Interviewer: An aspartate on a loop, next to a phenylalanine, marks this site on a carboxypeptidase regulatory-like domain-containing protein from Planctomycetaceae.

The target is: MASRFFCVLSLLFLTACGSADEKRDELKTFPTWGTVKIKGKTVPGISVVFFPEGQTSGQGGRGTTDESGQFILRYQDGRDGVPPGSYRVLFEHFVMPDGSKVPESEFPADVGAINQLPHKFSDFGTSPFKATVPEGGTADLEFDLK

The starting minibinder is: EELRRFSREELIEIFERLFNAYRELLGLKDAEFDEERFERFLDSRRINYEDISFSMIESLMYLFAYPPFFQ

Computed backbone of the complex, before any changes:
């Protein structure tokens, strides 16, 4: 009955200032970037999601790897970076049916793109990847999807 | 034998209810659940409704409803 509402609520973390409610967040975000590889090779076009864990405040952030395999996170409201804390990291790799890249301004599902990665990498319960973002941010995160 | 499975219509209703709750918590006041877009979202991940387990619902809703990827 309501057992799945816990899961929805687990996606929404209290702000450090408001702690008890969905207070509009006055959280500070810090620059956060890194690199993604698949079997040791950098891969462009990987969607990267940082989902907050534990007592981490905020709603997490997203980025997509560029031609060098580097991603830069954006917070849910478009600010650069994410709040400091611990994150579960999720990955997807959408490719158009003809093998071309998904246009940067398009949502993959809207243009028929297909995720090339196993679902386990985009499932909160199965992803093995974690990251810690310190105060002041970080620029040296590395993930190798084997 | 009859297995307890949600129909497509039941799952759509569940996701719509979760989306509305999530929208309210995130302050996404103008966002509406779009069933056709949600179906395309599942198609892009090669997920059929009959394959959705309870554990997948959390991740799917987060990925579908997260603001940069939703209008």
């Amino acid at each position: 009955m309501a057992s799945r509402f816990f899961c929805v609520l687990s996606l929404l973390f209290l702000t450090a200032c408001g702690s008890a409610d969905e207070k509009r967040d006055e959280l500070k975000t810090f620059p956060t970037w890194g690199t993604v590889k698949i079997k040791g090779k950098t891969v462009p076009g990987i969607s990267v999601v940082f989902f907050p864990e534990g007592q981490t405040s905020g709603q997490g952030g997203r980025g997509t790897t560029d031609e060098s395999g580097q991603f830069i996170l954006r917070y849910q409201d478009g600010r650069d970076g994410v709040p400091p804390g611990s994150y579960r990291v999720l990955f997807e790799h959408f490719v158009m049916p003809d093998g071309s890249k998904v246009p940067e301004s398009e949502f993959p599902a809207d243009v028929g793109a297909i995720n090339q990665l196993p679902h386990k990498f985009s499932d909160f319960g199965t992803s093995p990847f974690k990251a810690t973002v310190p105060e002041g941010g970080t620029a040296d995160l590395e993930f190798d999807l084997k | 034998e009859e297995l307890r499975r949600f129909s497509r219509e039941e799952l759509i209703e569940i996701f719509e209810r979760l989306f509305n709750a999530y929208r309210e918590l995130l302050g996404l006041k103008d966002a509406e659940f779009d069933e056709e877009r949600f179906e395309r979202f599942l198609d892009s991940r090669r997920i059929n409704y009959e394959d959705i387990s309870f554990s997948m619902i959390e991740s799917l809703m987060y990925l579908f409803a997260y603001p940069p990827f939703f209008q």

Designer: Every structure and binding effect here comes from computation rather than measurement. Each step modifies the parent sequence, the best design so far, and residues are the binder's unless assigned to the target.

Interviewer: Glu58 touches target Cys7, Tyr62 meets target Val49, Phe51 and Gln59, and Phe69 has no steady partner. Does E58D+Y62A+F69R do anything to binding?

Designer: Yes, it weakens predicted binding. The binder shifts, and Ala62 keeps only target Phe51. Losing tyrosine's ring and hydrogen bond may contribute.

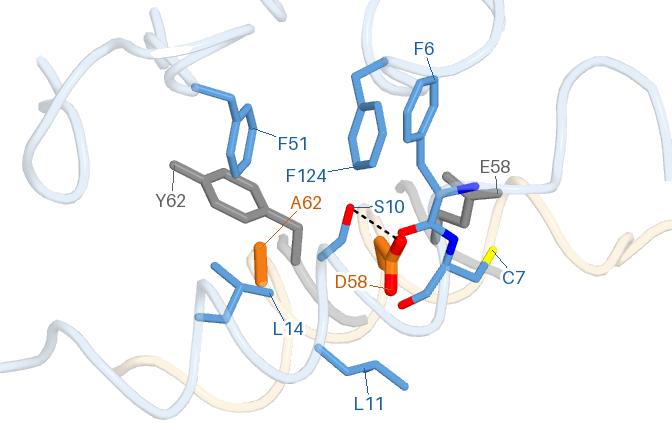
Y62A and E58D near target Phe51 and Phe124, with old side chains gray, new ones orange and target residues blue. Throughout, dashed lines are the polar contacts of just the one model drawn; the description keeps to bonds found in a majority of the models.

Interviewer: Ser59 hydrogen-bonds to target Asp123 and Phe124, and Tyr66 lies against target Arg62 and Gln76. Changing Glu58 too, is there any penalty from E58F+S59T+Y66W?

Designer: None; it's a predicted bonus, and becomes the parent sequence. Thr59 keeps both bonds, Phe58 meets target Phe13, and Trp66 adds target Gly61 and Tyr75. The extra aromatic surface plausibly helps, though no substitution is isolated.

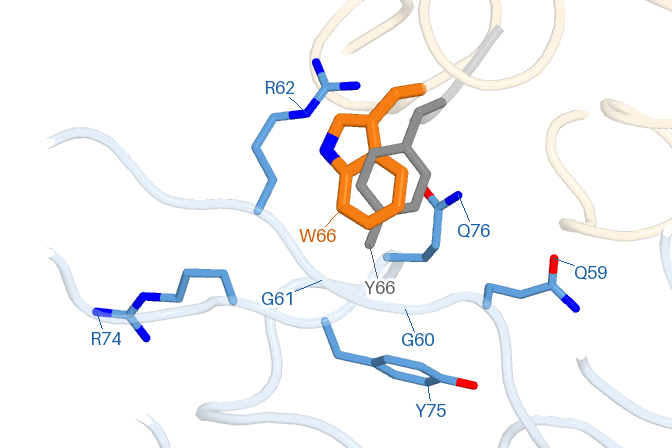
Y66W near target Gly61, Arg62, Tyr75 and Gln76.

Interviewer: Leu25 touches target Leu14, Arg46 bonds to the target backbone at Asn115 and Leu117, and Thr59 holds target Asp123. Your verdict on L25I+R46S+T59R?

Designer: Much looser, as modelled. No reliable placement emerges, so contacts cannot explain it. Arginine may be too long for position 59.

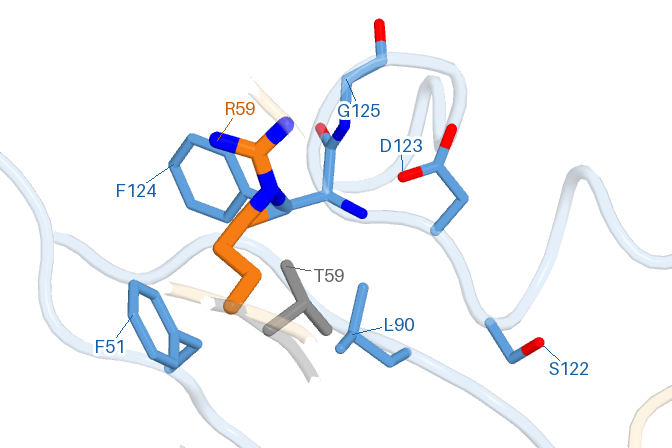
T59R near target Asp123 and Phe124.

Interviewer: Ser44 rests on target Phe94 and Ala109, Ile47 touches target His119, and Phe70 lacks a partner. How would binding shift with S44A+I47V+F70Y?

Designer: It is predicted to strengthen, so these carry forward. Ala44 keeps serine's contacts, Val47 and Tyr70 only graze the target, and Ser55 gains a hydrogen bond to target Asp123. Alanine may suit its nonpolar neighbours, but the credit is shared.

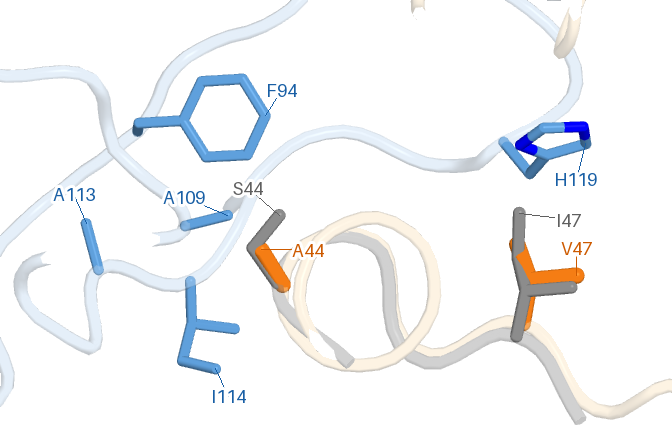
S44A and I47V near target Phe94, Ala109 and His119.

Interviewer: Lys29 has no steady contact, Met56 leans on target Asp123, and Pro67 brushes target Gln76. What happens to affinity with K29R+M56R+P67S?

Designer: Computed affinity holds steady, and the parent sequence stays. Arg56 hydrogen-bonds to target Ser122 in a shifted pose, without net benefit.

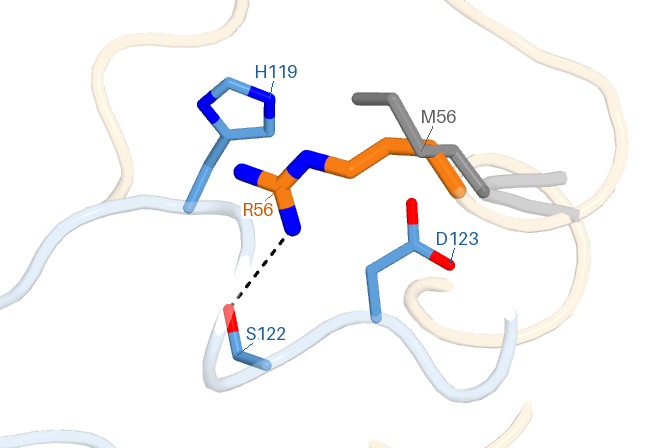
M56R near target His119, Ser122 and Asp123.

Interviewer: With only K29R, at that unengaged loop position, does the binder hold on differently?

Designer: Not really; the prediction is about the same. Arg29 keeps the charge and likewise finds no lasting partner.

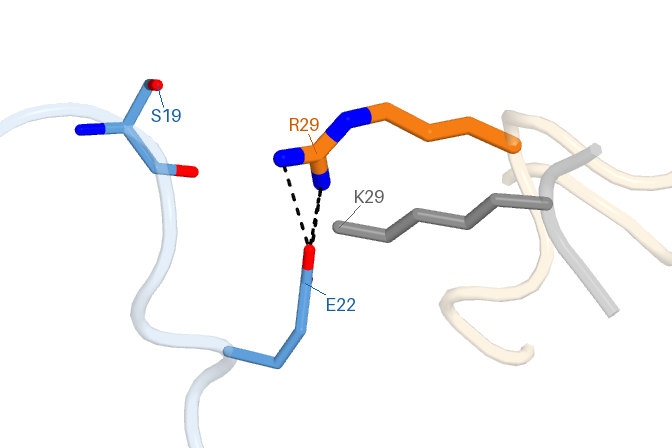
K29R near target Ser19 and Glu22.

Interviewer: Ala21 lacks steady contact, Asp43 grazes target Ile114, and Met56 still meets target Asp123. Does A21V+D43V+M56H do anything?

Designer: Not really, it's predicted to be neutral. His56 reaches target His119 and Asp123, while neither valine gains a contact.

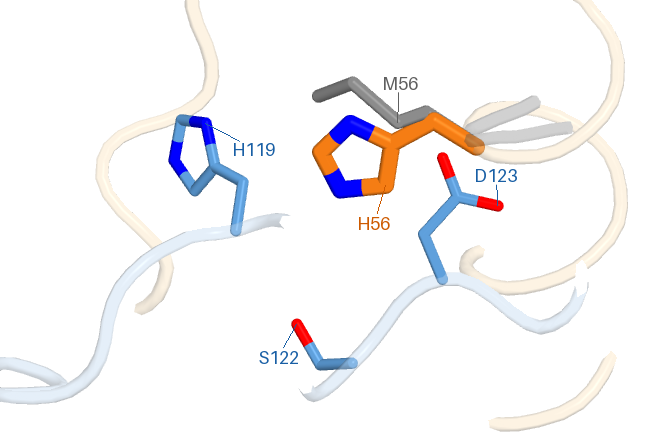
M56H near target His119 and Asp123.

Interviewer: Phe58 now touches target Leu12, Leu60 has no partner, and Gln71 brushes target Phe107. Any penalty from F58M+L60P+Q71N?

Designer: Yes, a large predicted penalty. The binder moves, and Met58 meets target Phe124. Pro60 makes no steady contact, but proline lacks a backbone NH and may distort the third helix.

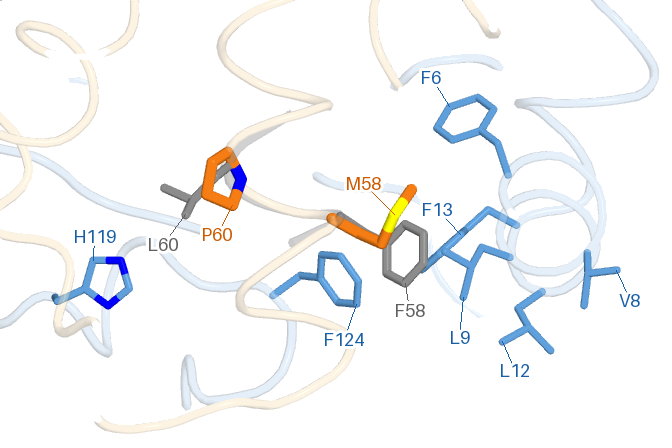
F58M and L60P near target Leu12, Phe13 and Phe124.

Interviewer: Glu24, in the first helix, has no steady target contact. Is E24D tighter, looser or the same?

Designer: About the same, as computed. Asp24 is equally unengaged and preserves the charge.

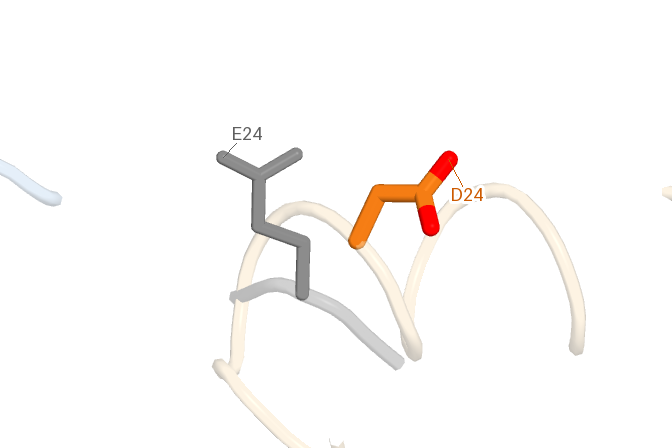
E24D, with no target residue near enough to draw.

Interviewer: Leu18 touches target Leu9, Arg40 pairs with target Asp110, and Trp66 spans target Gln59, Gly61, Arg62 and Gln76. How would L18Y+R40Y+W66F shift binding?

Designer: It is expected to weaken. The pose changes, Tyr40 loses the salt bridge, and Phe66 retains only target Gln59 and Gln76. Either loss could matter.

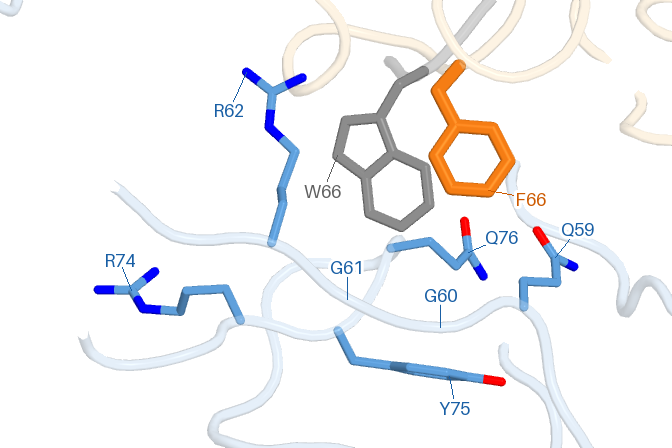
W66F near target Gln59, Arg62 and Gln76.

Interviewer: Beside that tryptophan, Pro67 and Pro68 skim target Gln76 and Phe107. What happens to affinity with W66R+P67A+P68M?

Designer: Predicted affinity falls. Arg66 bonds to the backbone of target Gln59, and Ala67 and Met68 reach target Phe107. That may not compensate for losing a broad ring and two rigid prolines.

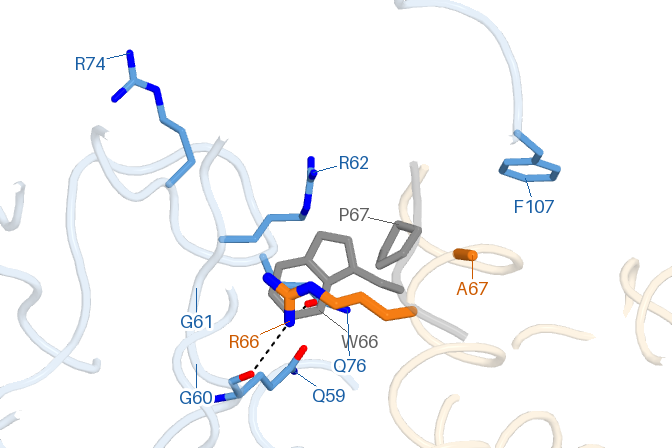
W66R and P67A near target Gln59, Gln76 and Phe107.

Interviewer: Asn48 has no partner, Met56 touches target Asp123, and Pro67 grazes target Gln76. Does N48D+M56R+P67S hold on differently?

Designer: Yes, it holds on better in the model and becomes the parent sequence. Arg56 again bonds to target Ser122. M56R+P67S is neutral alongside K29R, which suggests Asp48 matters in this combination, though it has no steady contact to explain why.

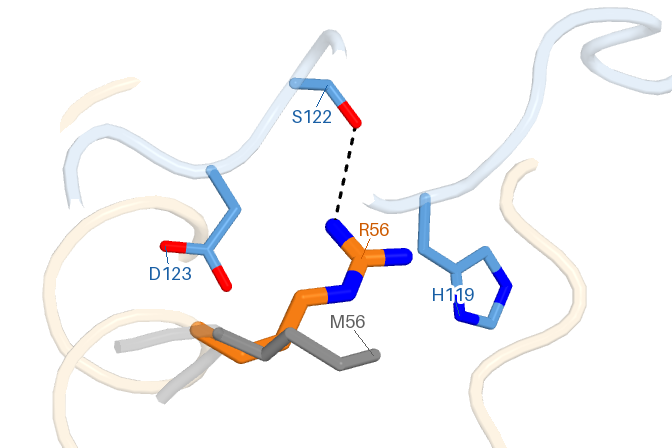
M56R beside target His119, Ser122 and Asp123.

Interviewer: Phe58 now nestles among target Leu9, Leu12, Phe13 and Phe124. Does F58L affect binding?

Designer: Yes, it weakens modelled binding. Leu58 loses target Phe13, and Tyr62 loses its hydrogen bond to target Gln76. The ring probably fills this hydrophobic patch better.

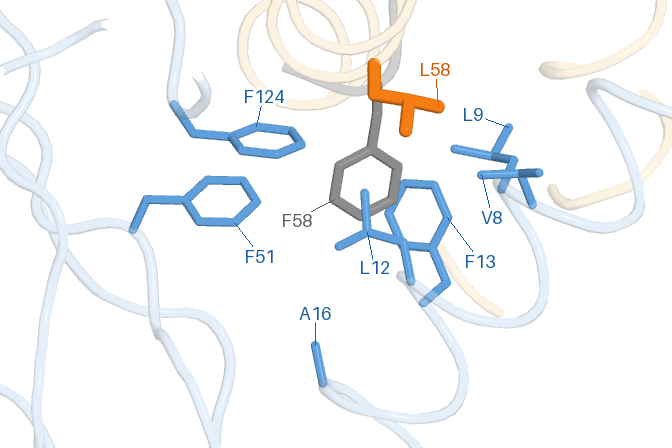
F58L near target Leu9, Leu12, Phe13 and Phe124.

Interviewer: Tyr22 touches target Phe13, Gly27 is unengaged, and Asp43 brushes target Ile114. Any penalty from Y22F+G27Q+D43G?

Designer: Yes, a predicted penalty. Phe22 has no steady partner, and contacts elsewhere with target Phe5, Phe6 and Leu9 are lost. Removing a loop glycine and adding a helical one might also unsettle the fold.

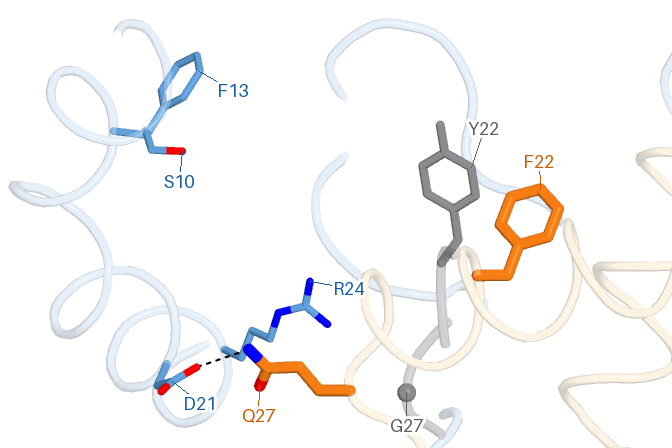
Y22F and G27Q near target Phe13 and Arg24.

Interviewer: Back at the unengaged Glu24, what is the verdict on E24N?

Designer: Looser, by prediction. Asn24 has no steady contact either, so the cause is unclear. Since aspartate is tolerated in an earlier parent sequence, negative charge may matter here.

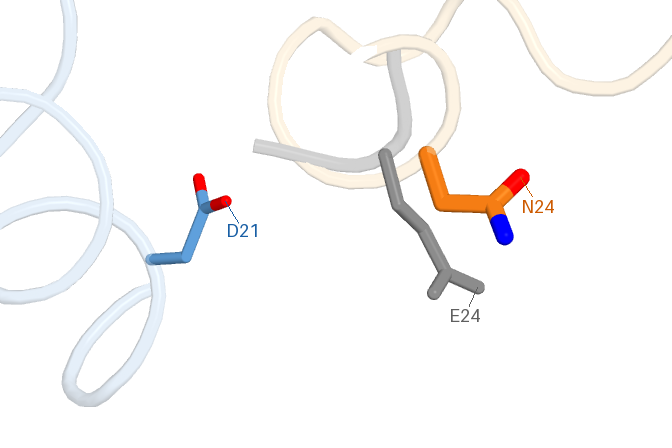
E24N near target Asp21.

Interviewer: Tyr22 meets target Phe13, Arg45 pairs with target Glu92, and Thr59 bonds to the backbone of target Phe124. How would Y22D+R45F+T59L shift binding?

Designer: It is predicted to weaken sharply, leaving no dependable pose to inspect. Phenylalanine cannot form that salt bridge, nor leucine's side chain that hydrogen bond, so both are suspects.

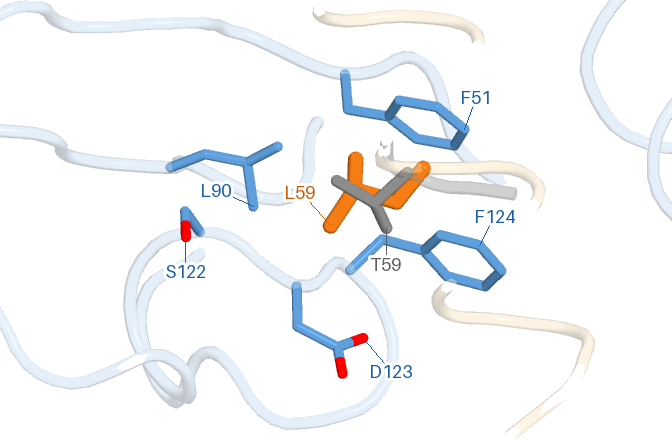
T59L, laid onto the parent sequence's pose, near target Asp123 and Phe124.

Interviewer: Phe54 touches target Phe5 and Leu9, Phe58 occupies its hydrophobic patch, and Ser67 grazes target Arg62. What happens to affinity with F54E+F58E+S67Y?

Designer: Computed affinity falls, although Glu54 pairs with target Arg4 and Tyr67 bonds to target Asp110. Placing charge against nonpolar surface likely costs more than those bonds return.

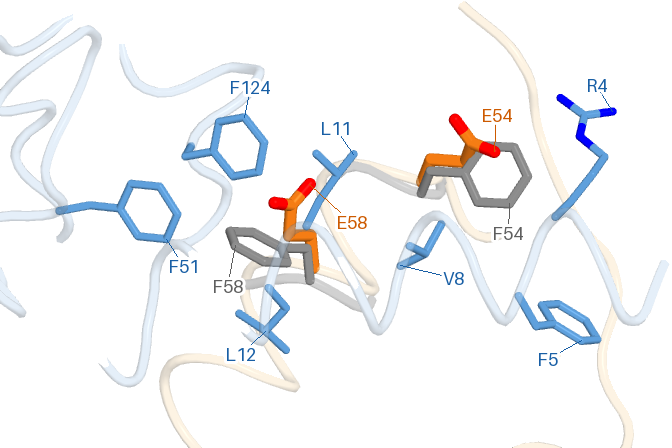
F58E and F54E near target Arg4, Leu12 and Phe124.

Interviewer: Phe15, in the first helix, has no steady target contact. Does F15I hold on differently?

Designer: Yes, it is predicted to hold on better, and is kept. Ile15 is also unengaged, while Arg56 gains a bond to the backbone of target Ser122. The effect seems indirect, perhaps through helix packing.

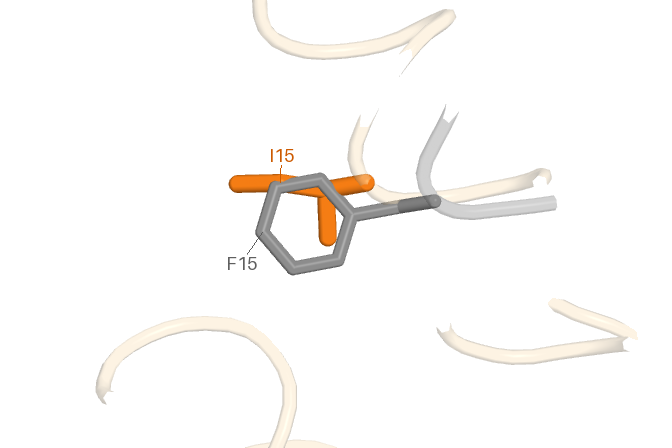
F15I, with no target residue near enough to draw.

Interviewer: Which design comes out best?

Designer: That one, predicted to bind far better than the start, with a confidently modelled interface. It carries F15I+S44A+I47V+N48D+M56R+E58F+S59T+Y66W+P67S+F70Y.

Its sequence is: EELRRFSREELIEIIERLFNAYRELLGLKDAEFDEERFERFLDARRVDYEDISFSRIFTLMYLFAWSPFYQ

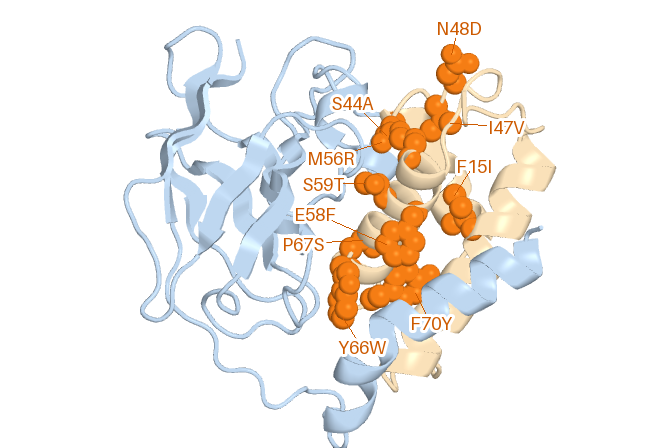
The final complex, target pale blue and binder pale orange, with side chains changed from the start as orange spheres.

Interviewer: What does this target want from a binder?

Designer: Along the third helix, the predictions favor a small hydroxyl side chain at 59 against target Asp123 and Phe124, supported by hydrogen bonds from Ser55 and Arg56. They also favor aromatics: Phe58 against target Phe51 and Phe124, Tyr62 on target Val49 and Phe51, and Trp66 by target Gln59 and Gln76. Of these, only Phe58 is tested alone.

In and just after the second helix, they favor keeping Arg37 and Arg40 for target Asp110, Arg45 for target Glu92, Arg46 for the backbone of target Asn115, and a small Ala44 against target Phe94. Away from the interface, they prefer Ile15 and an acid at 24. They argue against bulk at 59, proline within the third helix, and giving up the interface's rings or salt bridges.